Fitting a nanobody to a peptidoglycan binding-like domain

How can one protein grip a surface where aromatic rings and prolines lie among asparagines, serines and a few charges? Burying the nonpolar groups is generally favorable, but any polar group covered along with them needs a partner to replace the water it loses. That is the problem at this site of helices and loops on a peptidoglycan binding-like domain-containing protein from Nostocales.

The target sequence, possibly one domain of the protein: MSANVQTSQSLPTLQSGNTGEAVRYLQRILNCLSYGPVATDANFGPQTETAVKNFQSNYPPLAVDGVVGSQTWWQIVRVFADSSFCNNSAK

The starting nanobody: QVKLEESGGGSVQAGGSLRLSCAASGHIDGFSFMGWFRQVPGKEREGVARINTAFGGTWYADSVRDRFTISQDNAKNTVYLQMNSLKLEDTAIYYCTLEEYDPRGGRRTAEVWGQGTQVTVSS

Predicted complex (target, then binder):
């Protein structure tokens, strides 16, 4: 039960206008969590921003700002790890 | 607390269609996701389709994309899985599921499974 702080250190802050593989990873997760469909094009556009805001509104401690900072990432990764639909197809 | 009532399974020839229904009863505090898993005996369960009941977002396994459609009737707390162009490989026990989340903390507070509905596709 040691605290695992590695999740807060590993991912960049993402928001509208950002590009790259971290954005694609976010898009895949949002789709799997049923906040999509968004294009998995590695471009953080309006569809991705809307999906992030929808996710944030379901998790009230998070600001609903469309910005994926460390707290939003932590919650996304935690929900993804717990999701039977995202992780259960191999198990 | 929350209960799921499943219906709509049965036998059908390949190429045919079936519609599964899943009605949730009981009080849902916060928000939920509903969907189906399926299981062939002796194999692991696999997710089939899922809907975010608050925002209408959907997810489908690749094996069923474009053949199956999940939808909801919010007035009845019911989701439907329309299964078209059925194949022998779709034969399985289909389980409706509901994941309930706390509206203040966002933590999953329940994972509810139906009793399962047999779907059999024959040639």

Structures and binding effects here are all computed, not measured, and may be mistaken. Numbering runs sequentially along each chain and follows no antibody scheme. Mutations are always in the binder, and each trial is made on and compared with the working design, the best so far.

At the start, the binder's Phe31, Phe33 and Phe55 rest around the target's Tyr35, Asn58 and Tyr59. Binder Trp59 lies against target Cys32 and Phe85, and binder Arg50 hydrogen bonds to target Leu33 and Ser34.

What does Gly35Asp/Tyr101Leu do? Predicted affinity falls. Gly35 in CDR1 has no lasting target contact, and Tyr101 in CDR3 only grazes the target's Tyr59 and Val79. The variant cannot be placed reliably, so its contacts offer no explanation.

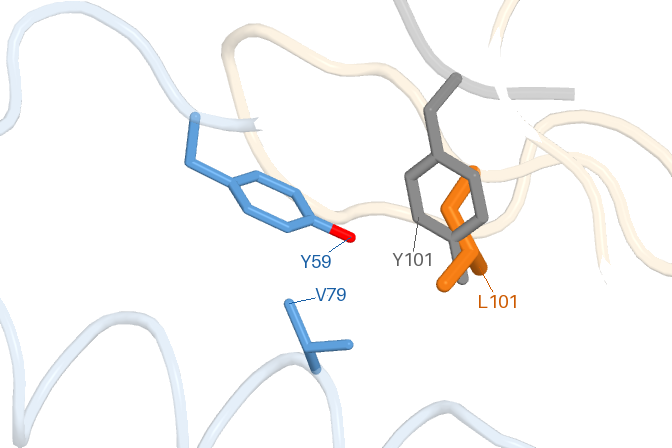
Tyr101Leu near target Tyr59 and Val79, with the old side chain gray, the new one orange and target residues blue. These views use one predicted model apiece and draw its polar contacts as dashes; the description keeps to bonds found in a majority of the models.

How does Thr97Lys/Gly105Asp fare in CDR3? It is a poorer predicted binder. Thr97 makes no steady contact, and Gly105 just brushes target Gln75. Both mutations add charge with no established partner, and the resulting pose is uncertain.

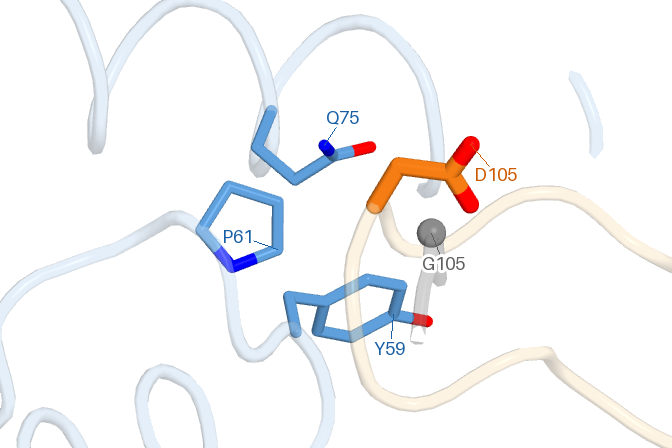
Gly105Asp, overlaid on the earlier pose, with target Tyr59, Pro61 and Gln75.

What about Phe31Leu/Pro103Ile/Arg108Phe? The calculation disfavors it. The Phe31 ring sits against target Asn58 and Tyr59, while Pro103 and Arg108 touch only lightly. Losing that ring or proline's stiffness could matter, but no dependable pose emerges to tell.

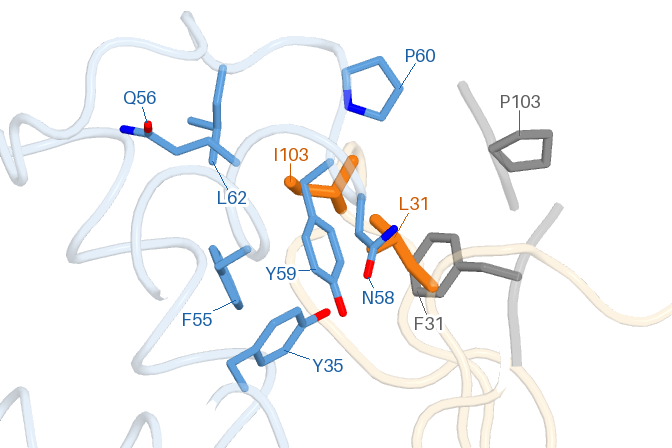
Phe31Leu/Pro103Ile, overlaid on the earlier pose, with target Asn58, Tyr59 and Pro60.

What follows from Phe31Trp/Phe55Leu/Arg108Val? Predicted affinity drops. Two interface rings change together, including Phe55 of CDR2, which lies on target Tyr35, Asn54 and Asn58. The replacements are still hydrophobic, but differently shaped, and their placement is unresolved.

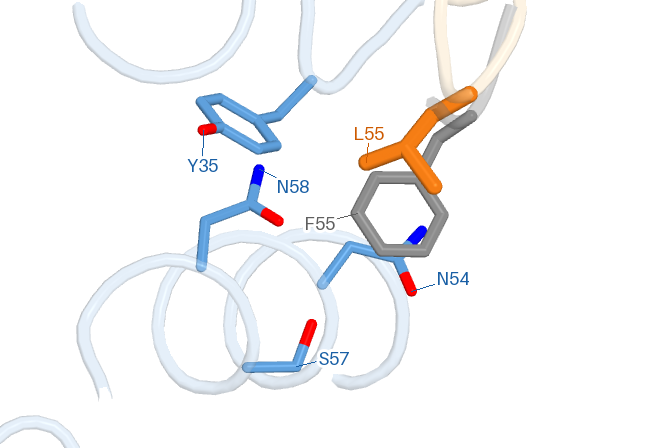
Phe55Leu with target Tyr35, Asn54, Ser57 and Asn58.

Does Tyr101Phe/Gly106Leu help? No, it is disfavored by the calculation. Both original CDR3 residues skim target Tyr59. The mutations remove a hydroxyl and add nonpolar bulk, but without a trustworthy pose neither can be blamed.

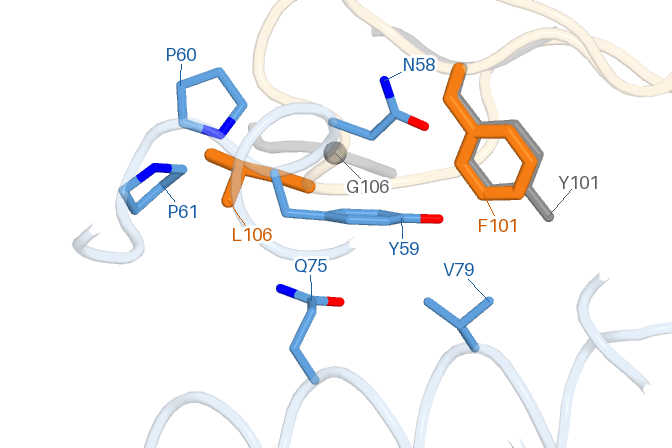
Tyr101Phe/Gly106Leu, overlaid on the earlier pose, with target Tyr59, Gln75 and Val79.

Where does Phe55Gln/Gly57Tyr lead? It gives a poorer predicted binder. Position 55 gives up its ring, and a large one replaces Gly57, which lies lightly against target Ser34 and Gly36. Crowding in CDR2 is possible, though the new arrangement is uncertain.

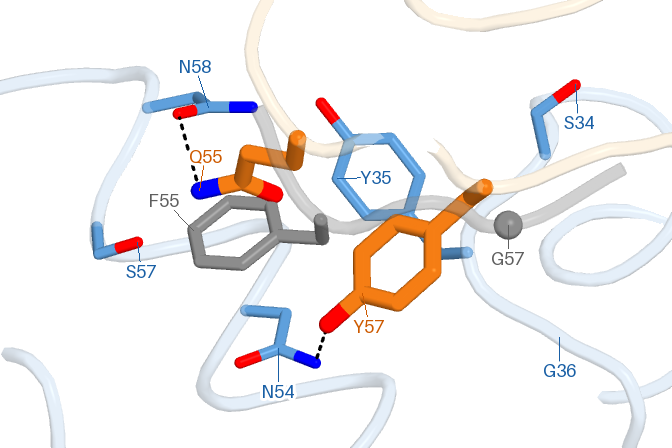
Phe55Gln/Gly57Tyr with target Ser34, Gly36, Asn54 and Asn58.

What is the effect of Phe31Leu/Thr58Tyr? Predicted affinity is about unchanged, and the working design stays. Thr58 in CDR2 makes only glancing contact with target Asn31, Ser34 and Gly36. With no reliable pose, this is weak evidence that the Phe31 ring can be spared.

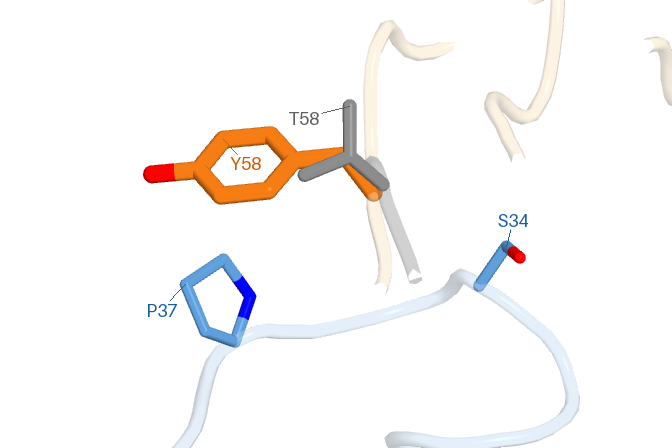
Thr58Tyr with target Ser34 and Pro37.

How is Gly35Asn/Gly57Asp received? The calculation disfavors the pair. Neither glycine makes substantial contact, and the variant has no settled pose. Glycine permits tight spaces and unusual backbone angles, so the cost may lie within the binder.

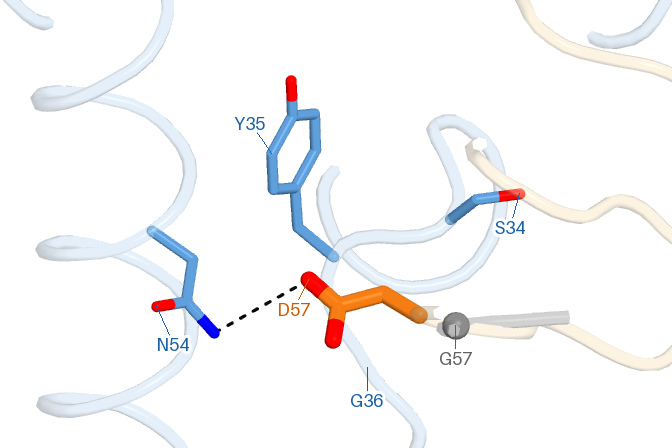
Gly57Asp with target Ser34, Tyr35, Gly36 and Asn54.

And Gly57Thr/Glu111Arg? Predicted affinity falls. Gly57 again gains a side chain, while the charge is reversed at Glu111, a CDR3 residue that hydrogen bonds to target Ser84. Either could be costly, and the pose is too doubtful to separate them.

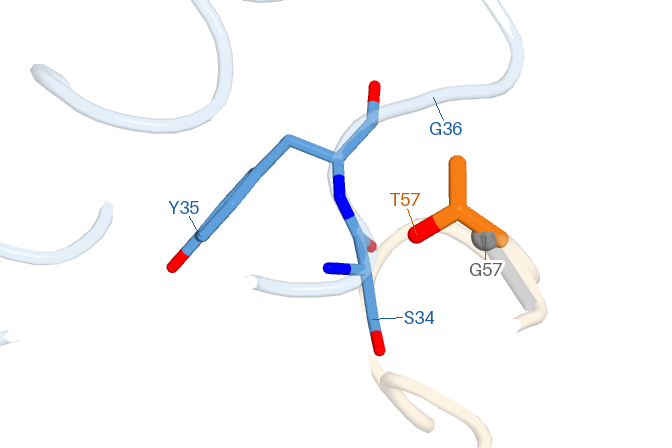
Gly57Thr, overlaid on the earlier pose, with target Ser34, Tyr35 and Gly36.

What comes of Asn52Leu/Pro103Leu? The result is a poorer predicted binder. Asn52 in CDR2 rests on target Ser34, and Pro103 grazes target Pro60. Leucine's side chain cannot hydrogen bond to a serine, a possible drawback that the unresolved pose cannot confirm.

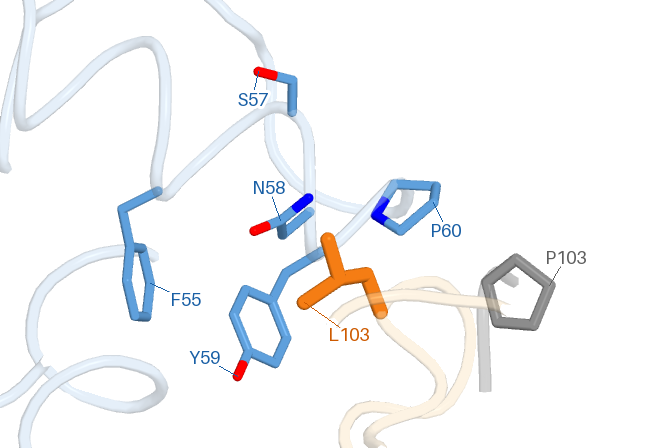
Pro103Leu, overlaid on the earlier pose, with target Asn58, Tyr59 and Pro60.

What does Phe33Ser/Gly106Tyr bring? Predicted affinity rises, and this becomes the working design. Position 33 in CDR1 loses its packing on target Ser34 and Tyr35, and neither new residue holds a steady contact. Elsewhere, binder Glu44 leaves target Lys91, while binder Glu99 gains hydrogen bonds to target Ser83 and the Ser84 backbone. The benefit may therefore be indirect.

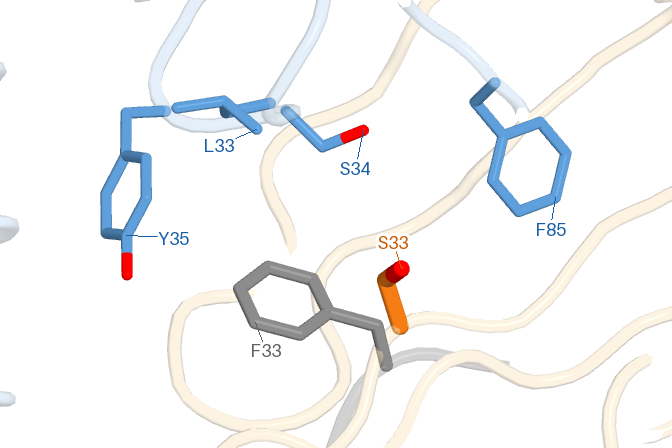
Phe33Ser with target Leu33, Ser34, Tyr35 and Phe85.

How does Tyr101Phe/Arg108Phe compare? It is disfavored by the calculation. Either ring at 101 packs against target Val79. Arg108, however, forms a salt bridge with target Asp82 in the working design, and phenylalanine hardly reaches that residue. The lost charge pairing is a plausible cause, although binder Phe31 also slips off target Tyr59.

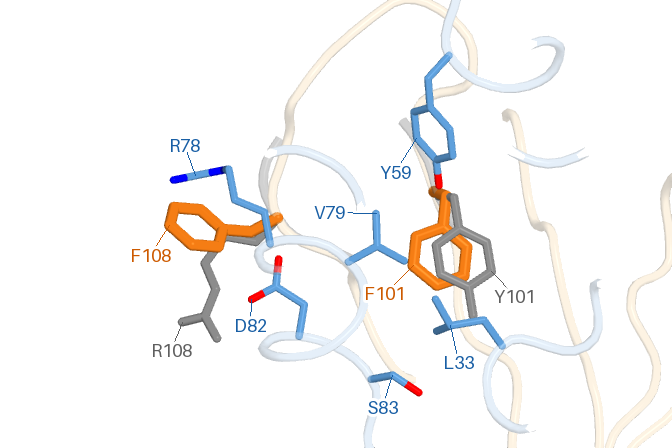
Tyr101Phe/Arg108Phe with target Tyr59, Val79 and Asp82.

What happens with Ser33Phe/Phe55Gln/Trp59Ser? This is a far better predicted binder, and all three mutations are carried forward. The restored Phe33 again covers target Ser34 and Tyr35. Gln55 trades ring packing for hydrogen bonds to target Ser57, Asn58 and the Asn54 backbone. Where Trp59 in CDR2 leaned on target Asn31 and Cys32, Ser59 bonds to their backbone and to Ser34, and touches Phe85.

Binder Arg50 and Asn52 also gain bonds to the target backbone, although Glu99 loses its bonds. Smaller polar side chains seem to let CDR2 sit closer and satisfy the groups it covers. Gln55 also appeared in a disfavored variant alongside Tyr57, so its context apparently matters.

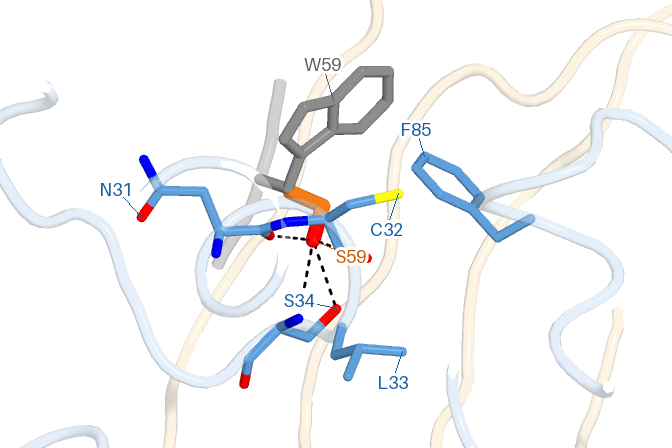
Trp59Ser with target Asn31, Cys32, Ser34 and Phe85.

What does Gln55Phe/Ser59Trp/Arg104Gly do? Predicted affinity falls sharply. The returning rings pack against the target, but the hydrogen bonds at both positions vanish, and binder Arg50 loses those to target Leu33 and Ser34 while gaining one to Cys32. Position 104 barely meets the target either way. This supports the value of the polar pair without isolating either member.

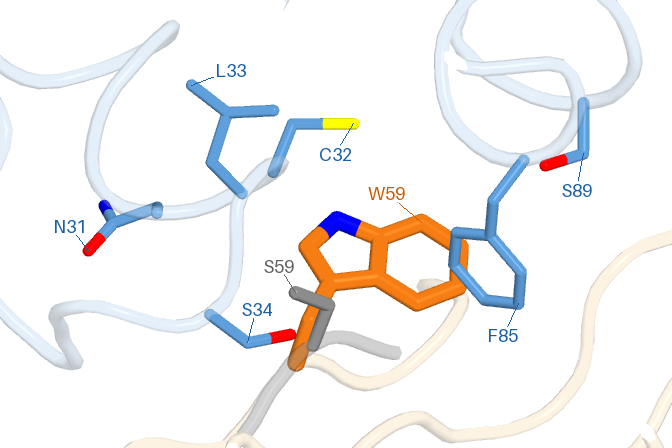
Ser59Trp with target Asn31, Cys32, Ser34 and Phe85.

Is Thr58Gln/Glu111Val an improvement? No, the variant is a poorer predicted binder. Position 58 keeps its backbone-to-backbone hydrogen bond with target Gly36, which needs no particular side chain. Valine at 111 cannot keep the bond to target Ser84, the likelier source of the loss.

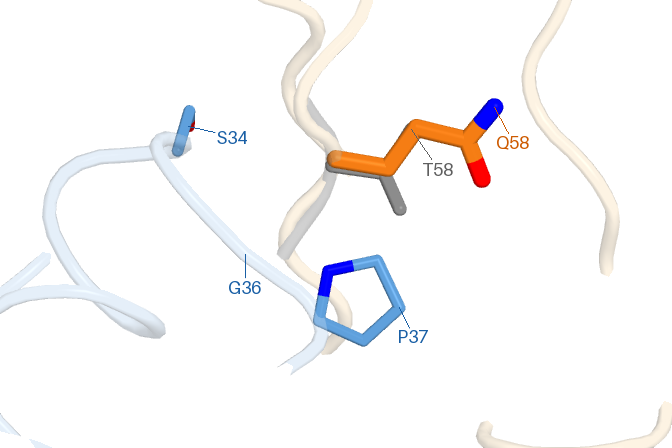
Thr58Gln with target Ser34, Gly36 and Pro37.

What results from Glu100Met/Tyr106Lys/Ala110Ser in CDR3? The calculation favors it, and it becomes the working design. By this stage the Tyr106 backbone hydrogen bonds to target Arg78. Lys106 instead lies along target Tyr59 and Pro60 and bonds to the Pro60 backbone, a fit that suits its long chain and charged tip. Positions 100 and 110 make no lasting contact before or after, but indirect contributions cannot be excluded.

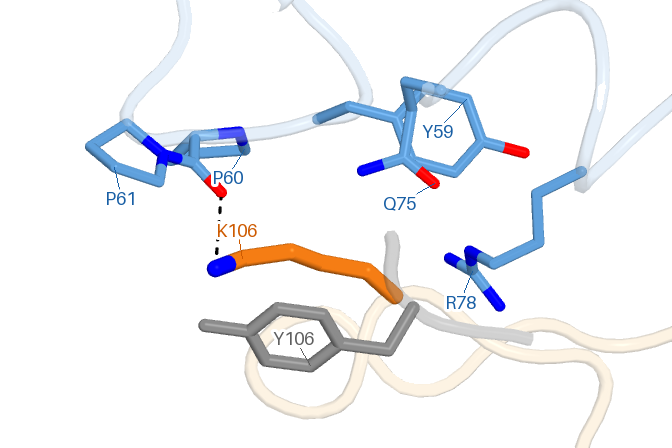
Tyr106Lys with target Tyr59, Pro60 and Arg78.

That design is the best overall, a far better predicted binder than the start, with a confidently modelled interface. It carries Phe55Gln/Trp59Ser/Glu100Met/Gly106Lys/Ala110Ser.

Its sequence: QVKLEESGGGSVQAGGSLRLSCAASGHIDGFSFMGWFRQVPGKEREGVARINTAQGGTSYADSVRDRFTISQDNAKNTVYLQMNSLKLEDTAIYYCTLEMYDPRGKRRTSEVWGQGTQVTVSS

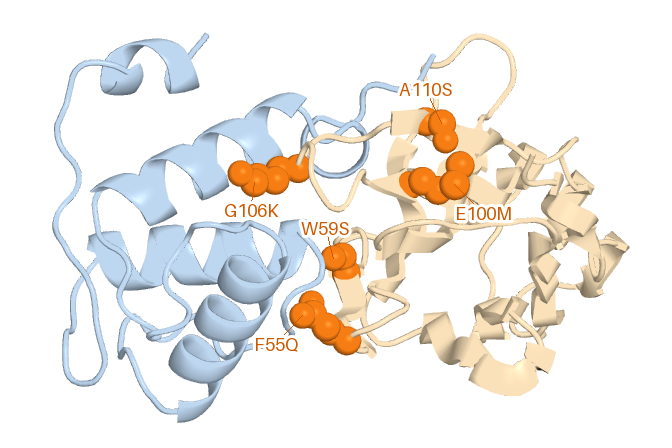
The final complex, with the target pale blue, the binder pale orange and side chains that differ from the start as orange spheres.

For this target, the predictions favor a polar CDR2 flanked by aromatic packing. A small hydroxyl at binder position 59 and an amide at 55 suit the target's Asn31 to Ser34 and Asn54 to Asn58 stretches, supported by binder Arg50, Asn52 and the Thr58 backbone. Binder Phe31 and Phe33 cover target Tyr59 and Tyr35, and framework Phe37 meets target Phe85, though the rings at 31 and 33 are not shown to be essential. In CDR3, the favored design has lysine at 106 beside target Pro60 and arginine at 108, which ends up bonded to target Ser84.

The predictions argue against large rings at 55 and 59 together, nonpolar replacements at 108 or 111, and substitutions for binder Gly35 or Gly57. Each caution comes from combined mutations, and those about the glycines rest on uncertain poses.